# Designing a minibinder for Petrotoga mobilis RuvA

The starting design is a 63-residue helical minibinder that lays its first and third helices against the Holliday junction branch migration complex subunit RuvA from Petrotoga mobilis.

Target: MIRKINATIEDFEDEKVLIKIGVLTLEAYPSLNVIRYFKKGDQYEFFASLEISEWNTSLYIFKDKIERDVFESLKKVSKIGPRIASKILRKTDAEEFIQMINSQDTALLSSLPGIGKKTAERLISELSNSFSAYSTGADTQSYGNNNLKEAIEALETLGFQRYEIMKVIGQLDLEDLKTEEIIKECLTRL

Starting design: SRYMLMKLAYIVKRMVKAHPDSKPGKRLIERLFRQAERYLKNGKDALATANLKEILRIIVREA

Predicted complex (target, then binder):
């Protein structure tokens, strides 16, 4: 029904965002990348899903098409509605979620808020076929930006300071390296 | 955050799988990773982190 919205972000509230379209202010549930990259006061084009049920009407907004596509797949899973699907994608990068499903990592999936072991197993069972196309490597061609970010986050989780990490990274040629390779190169020098 | 620790564990899992069978630390890092998974399941995040660090130290040493 509604696929895209051009609107100005008026405010962020708890788990919702207020967006202004002309004289109307709408509340919507944002994706992770809306929260991370979009700023109050600025105008953006959002991918969107308007969810209408007997009991509720809710608007969900996304920065990227892949976020909306994963949302649409998630909400079709038994006992997963739009609200839970939105919560998952507000806490987890959509591409990382796809990889969790494709690697059948029940433990990692069950670490997400609101996701138990049974729900994680259901997600894997119902989504593996839909997500298998993403495991071909077509989306992995953006490795440079995502791989470096992922490696920095991993090193910070190990206890290194971002300043230390960035100093080492500045000494290295990390183009075309996978996350694991970047971590190994950094750990050799840290 | 527990979410970030689980992301780290996922990366380390791939690194353990990719570590050559010919390297002397292969069996040890596999054992350490299974132990880290048990620690994570039981909420022992500090112990899991210590295991993940040791796994990475071995992988780097044998690289």
């Amino acid at each position: 029904m509604i696929r895209k919205i051009n609107a100005t972000i008026e405010d962020f509230e708890d788990e919702k965002v207020l967006i202004k379209i002309g004289v109307l202010t709408l509340e919507a549930y944002p994706s992770l990348n809306v929260i991370r990259y979009f700023k109050k006061g600025d105008q953006y084009e959002f991918f969107a899903s308007l969810e209408i049920s007997e009991w509720n009407t809710s608007l969900y907004i996304f920065k990227d098409k892949i976020e909306r596509d994963v949302f649409e797949s998630l909400k079709k899973v038994s006992k997963i509605g739009p609200r839970i699907a939105s919560k998952i994608l507000r806490k987890t990068d959509a591409e990382e979620f796809i990889q969790m499903i494709n690697s059948q990592d029940t433990a990692l999936l069950s670490s997400l808020p609101g996701i138990g072991k049974k729900t994680a197993e259901r997600l894997i069972s119902e989504l593996s076929n839909s997500f298998s196309a993403y495991s071909t490597g077509a989306d992995t061609q953006s490795y440079g930006n995502n791989n470096l970010k992922e490696a920095i986050e991993a090193l910070e989780t190990l206890g290194f300071q971002r300043y230390e990490i960035m100093k080492v990274i500045g000494q290295l040629d990390l183009e075309d390296l996978k996350t694991e390779e970047i971590i190994k190169e950094c750990l050799t020098r840290l | 955050s527990r979410y970030m620790l689980m992301k780290l564990a996922y990366i380390v899992k791939r690194m353990v799988k990719a570590h050559p069978d010919s390297k002397p630390g292969k069996r040890l890092i596999e054992r350490l990773f299974r132990q880290a998974e048990r620690y994570l399941k039981n909420g022992k995040d500090a112990l899991a982190t210590a295991n993940l660090k040791e796994i990475l130290r071995i992988i780097v040493r044998e690289a």

On binder helix 1, Y3, M6 and Y10 cover the target surface around L108 and L112, while L8 rests against target A154, T157 and L158. Binder K7 forms salt bridges with target E96 and E153, and binder R14 forms one with target E180. From helix 3, K53, L56 and V60 lie across target L158 and L187.

Every structure and outcome here reflects a computed picture of the interface, with nothing measured in a laboratory. Each design is made from, and compared with, the best so far, called the incumbent.

## 1. T49I

What does T49I, in helix 3, do to predicted binding?

Result: It stays about the same, so the starting design remains the incumbent. The threonine has no consistent partner, and the more hydrophobic isoleucine only grazes target T157 and L158. Binder L5 also picks up a contact with target T157, without evident benefit.

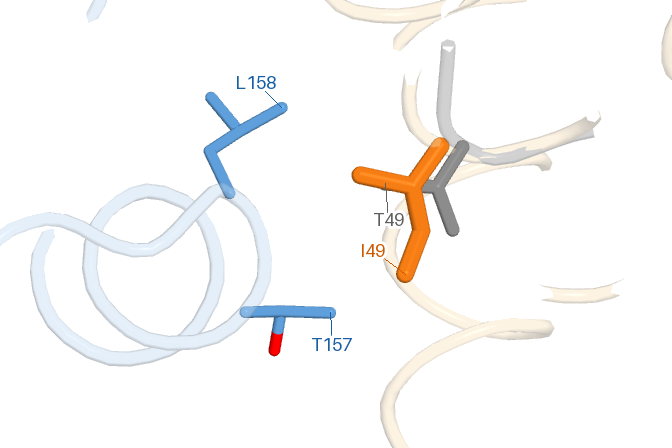
T49I beside target T157 and L158, with the old side chain in gray, the new one in orange and target residues in blue. The close-ups each come from a single predicted structure, whose polar contacts are dashed; the description keeps to bonds found in a majority of the models.

## 2. M6N/Y10K/R14K

How does M6N/Y10K/R14K, all in helix 1, fare?

Result: The combination is predicted to be tolerated, ranking about level, and is not kept. Binder M6 lies against target A107, L108 and S111, whereas asparagine just brushes S111. Lysine at position 10 trades ring packing on target S103 and L108 for a salt bridge to D105, while lysine at 14 loses the bridge to target E180. Gains and losses may cancel.

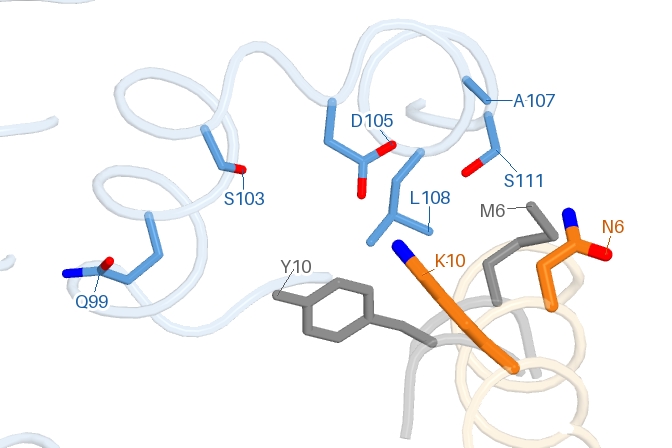
Y10K and M6N near target S103, D105, A107, L108 and S111.

## 3. V60Q

What happens with V60Q, near the end of helix 3?

Result: Predicted binding is far weaker, and valine stays. Binder V60 sits against target L187, a hydrophobic pairing that a polar amide would probably suit poorly. The mutant cannot be placed reliably on the target, so its contacts cannot confirm this.

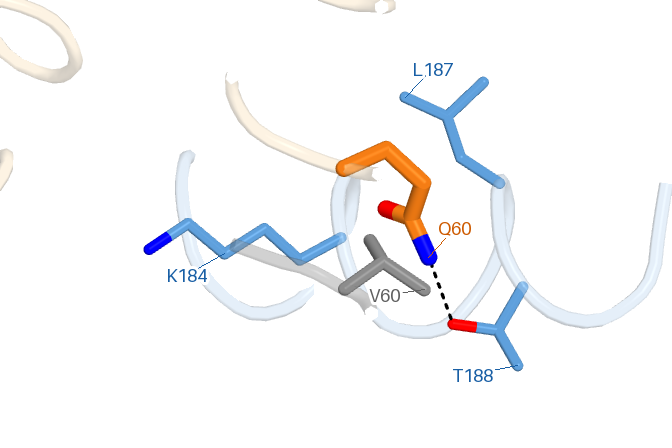
V60Q with target K184, L187 and T188.

## 4. Y3F

How does Y3F, which removes a hydroxyl early in helix 1, compare?

Result: It ranks about the same, leaving the incumbent in place. Tyrosine hydrogen-bonds to target E96 and touches L112; phenylalanine gives up that bond and nestles among target T92, M100, L108 and L112. Its broader packing may offset both the missing bond and the contacts that binder M6 and Y10 lose around target L108.

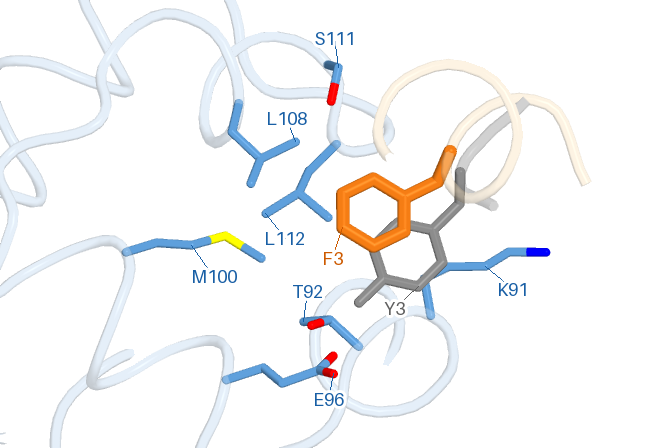
Y3F among target T92, E96, M100, L108 and L112.

## 5. K13Y

What is the effect of K13Y in helix 1?

Result: The mutation is disfavored by the calculation and dropped. Lysine hardly reaches target D105, while tyrosine hydrogen-bonds to it and to the backbone of target A107 and L108, packing against both. However, the binder shifts: its Y3 leaves target L112 for L32 and R36, and its M6 loses target A107 and L108. The local gains seem to cost more elsewhere.

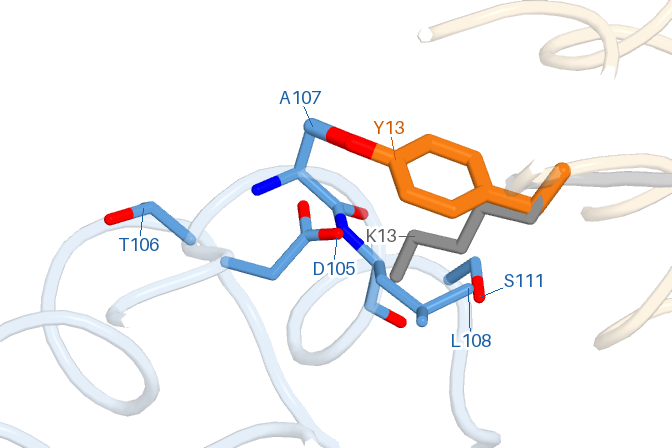
K13Y near target D105, A107 and L108, with the old binder overlaid on the new pose.

## 6. Y10T

Where does Y10T, also in helix 1, rank?

Result: It ranks slightly worse, so tyrosine is retained. The ring reaches target S103 and L108, but the small threonine finds no lasting partner. The binder moves, losing contacts at Y3 and M6 while gaining others with target R36, Y37 and E180. Threonine may simply be too short to hold this patch.

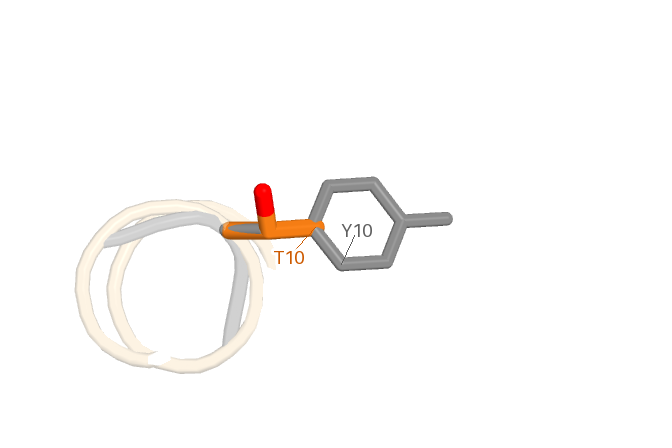
Y10T with the old binder overlaid on the new pose and no target residue near enough to draw.

## 7. A9M/I29V/K53L

What comes of A9M/I29V/K53L, one mutation in each helix?

Result: Predicted binding is stronger, and all three mutations enter the new incumbent. Positions 9 and 29 have no steady contact with the target before or after. Binder K53 touches target L158 and hydrogen-bonds to its backbone; leucine instead meets the ring of target F160. Binder T49 and V60 also gain contacts with target L158 and K184, respectively. Hydrophobic packing at position 53 is a plausible cause, though this design alone cannot separate the three.

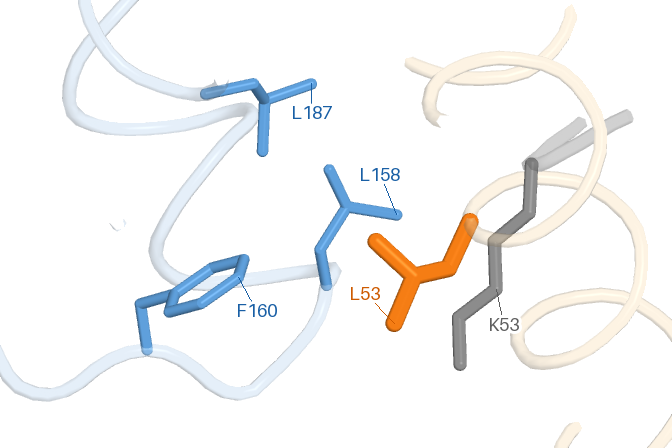
K53L beside target L158, F160 and L187.

## 8. L53K

What does the single reversal L53K show?

Result: The design ranks worse, and leucine stays. Lysine recovers its hydrogen bond to the backbone of target L158 but loses F160, and the new contacts of binder T49 and V60 disappear. This isolates a predicted benefit from leucine, suggesting that nonpolar packing is worth more here than the hydrogen bond.

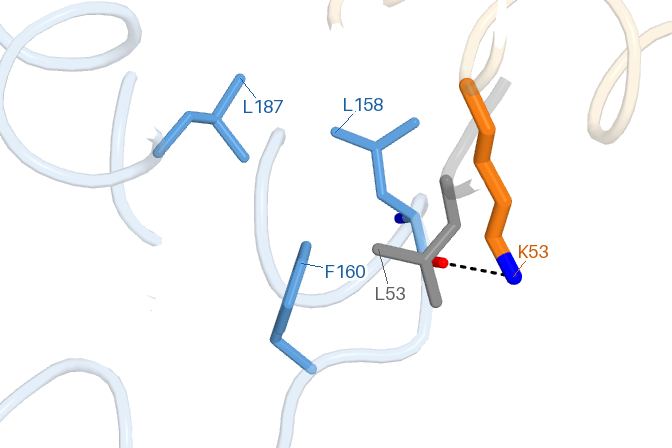
L53K with target L158, F160 and L187.

## 9. M4P

How does the calculation treat M4P, near the start of helix 1?

Result: It is slightly favored and joins the incumbent. Methionine lies against target E153, whereas proline contacts T157, and binder K7 gains packing on target E96. Proline often disrupts helices but is easier to accommodate in the first turn, which may let its compact ring fit here.

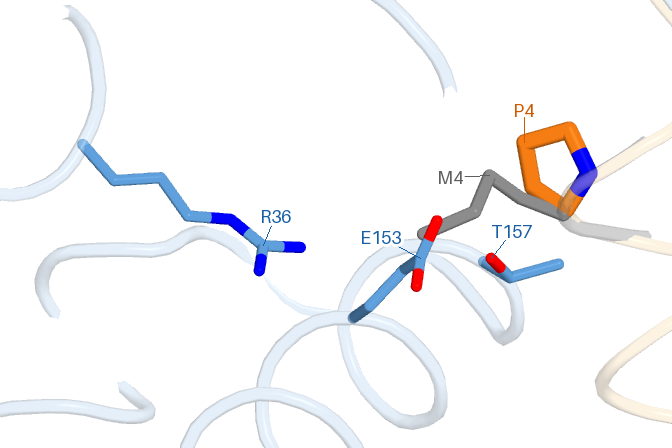
M4P near target R36, E153 and T157.

## 10. M9A

What follows when M9A restores the original alanine in helix 1?

Result: The mutation is expected to help slightly and is carried forward. Neither residue holds a contact with the target. Elsewhere, binder M6 gains target S111 and binder K7 loses its salt bridge to target E153, so the contacts do not clearly explain the improvement.

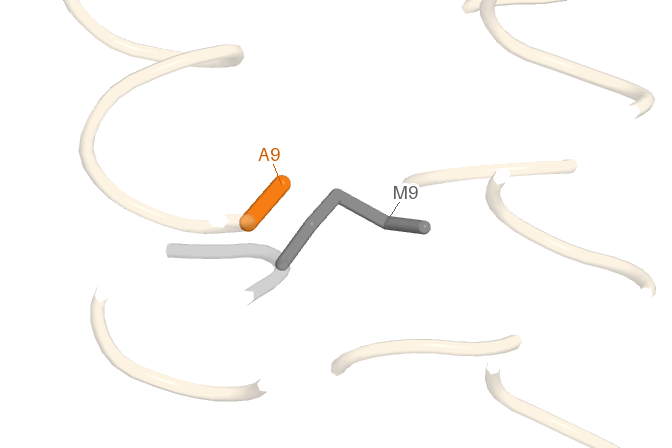
M9A, with no target residue close enough to show.

## 11. Y10R/L56A/V60I

How does Y10R/L56A/V60I, spanning helices 1 and 3, perform?

Result: Predicted binding is weaker, and the incumbent stands. Arginine keeps tyrosine's contact with target L108 and adds a salt bridge to D105. Binder L56 packs against target L158 and L187, but alanine scarcely reaches L187. Isoleucine at 60 retains target K184 and L187 while losing T188, and binder L53 loses target F160. Thinner packing along helix 3 may be responsible, though no single mutation can be blamed.

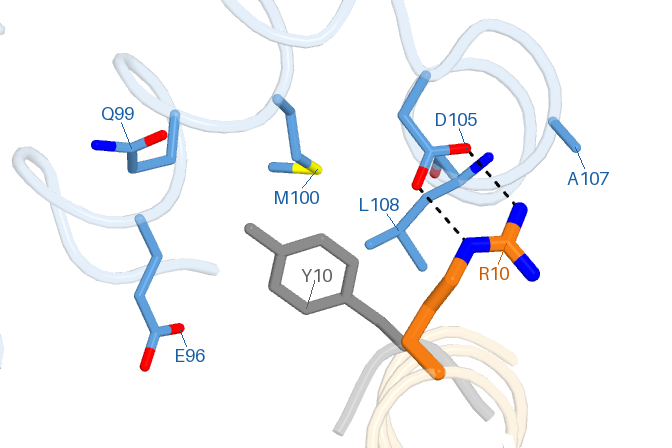
Y10R near target Q99, M100, D105 and L108.

## 12. L53I

What does L53I, an exchange of isomers in helix 3, do?

Result: It is predicted to be highly damaging and is discarded. Leucine contacts both target L158 and F160, while isoleucine only skims L158. Helix 1 also loses contacts with target T157 and E150. Isoleucine branches closer to the backbone, so this site appears to depend on shape as well as hydrophobicity.

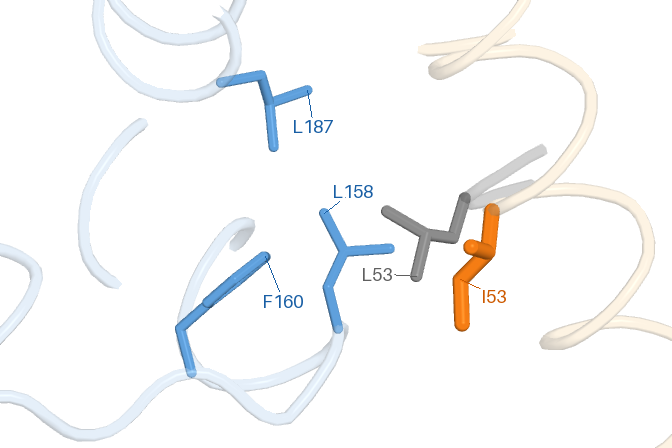
L53I beside target L158, F160 and L187.

## 13. Y10R/S22E/V60I

Where does Y10R/S22E/V60I, which includes a loop position, rank?

Result: It ranks worse, and none of its mutations is kept. Arginine swaps packing on target L108 for a salt bridge to D105, and position 22 has no steady target partner in either form. Isoleucine again lacks valine's contact with target T188, and binder K7 loses its bridge to target E150. Binder L56 is intact this time, which casts suspicion on the shared Y10R/V60I pair without separating them.

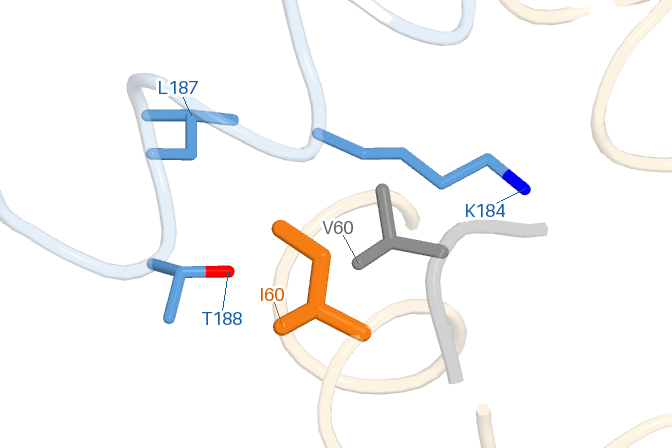
V60I with target K184, L187 and T188.

## 14. L5Y/Y10H/R57M

What is expected of L5Y/Y10H/R57M, in helices 1 and 3?

Result: The combination is expected to hurt and is set aside. Tyrosine at 5 contacts target T157 just as leucine does. Methionine at 57 settles against target L187, which arginine only brushes, but histidine at 10 keeps merely a glancing contact with target L108. Binder K7 and I11 both lose target E150. The losses along helix 1 may outweigh the gains, although the individual effects are unresolved.

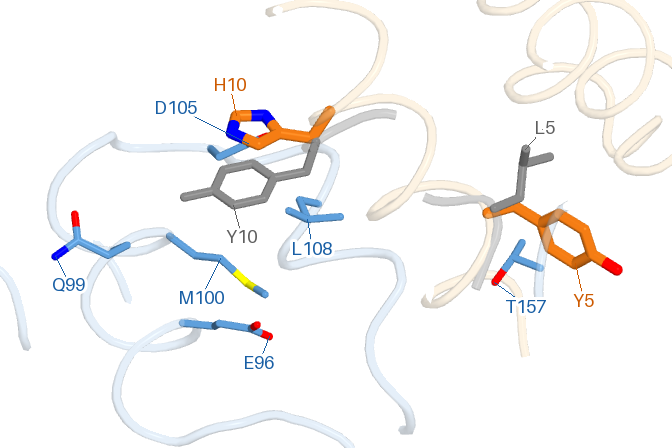
Y10H and L5Y with target residues including D105, L108 and T157.

## The final design

The best design overall is design 10, which carries M4P/I29V/K53L. It ranks far better than the start, and its interface is predicted with confidence. I29V is never tested alone, so its contribution is unknown.

Final sequence: SRYPLMKLAYIVKRMVKAHPDSKPGKRLVERLFRQAERYLKNGKDALATANLLEILRIIVREA

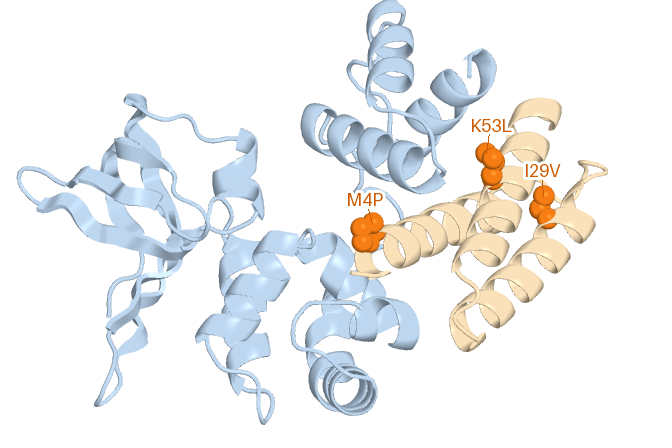
The whole final complex, with the target in pale blue, the binder in pale orange and side chains that differ from the start as orange spheres.

## What does this target want from a binder?

The predictions favor closely fitted nonpolar side chains against target L158, F160 and L187, supplied by binder L53, L56 and V60. Leucine at 53 has the clearest support. From helix 1, L5 and L8 extend this surface around target T157, and proline at 4 is slightly preferred to methionine.

The favored design also covers target A107, L108, S111 and L112 with binder Y3, M6 and Y10; phenylalanine is tolerated at position 3. Positively charged binder K7 pairs with target E96 and E150, and binder R14 with target E180, while binder I11 and M15 pack alongside.

The predictions argue against lysine or isoleucine at binder position 53, glutamine at 60, tyrosine at 13 and, more mildly, threonine at 10. Combinations containing Y10R/V60I, and L5Y/Y10H/R57M, are also disfavored. An added hydrogen bond or salt bridge is not expected to help when it comes at the expense of established packing.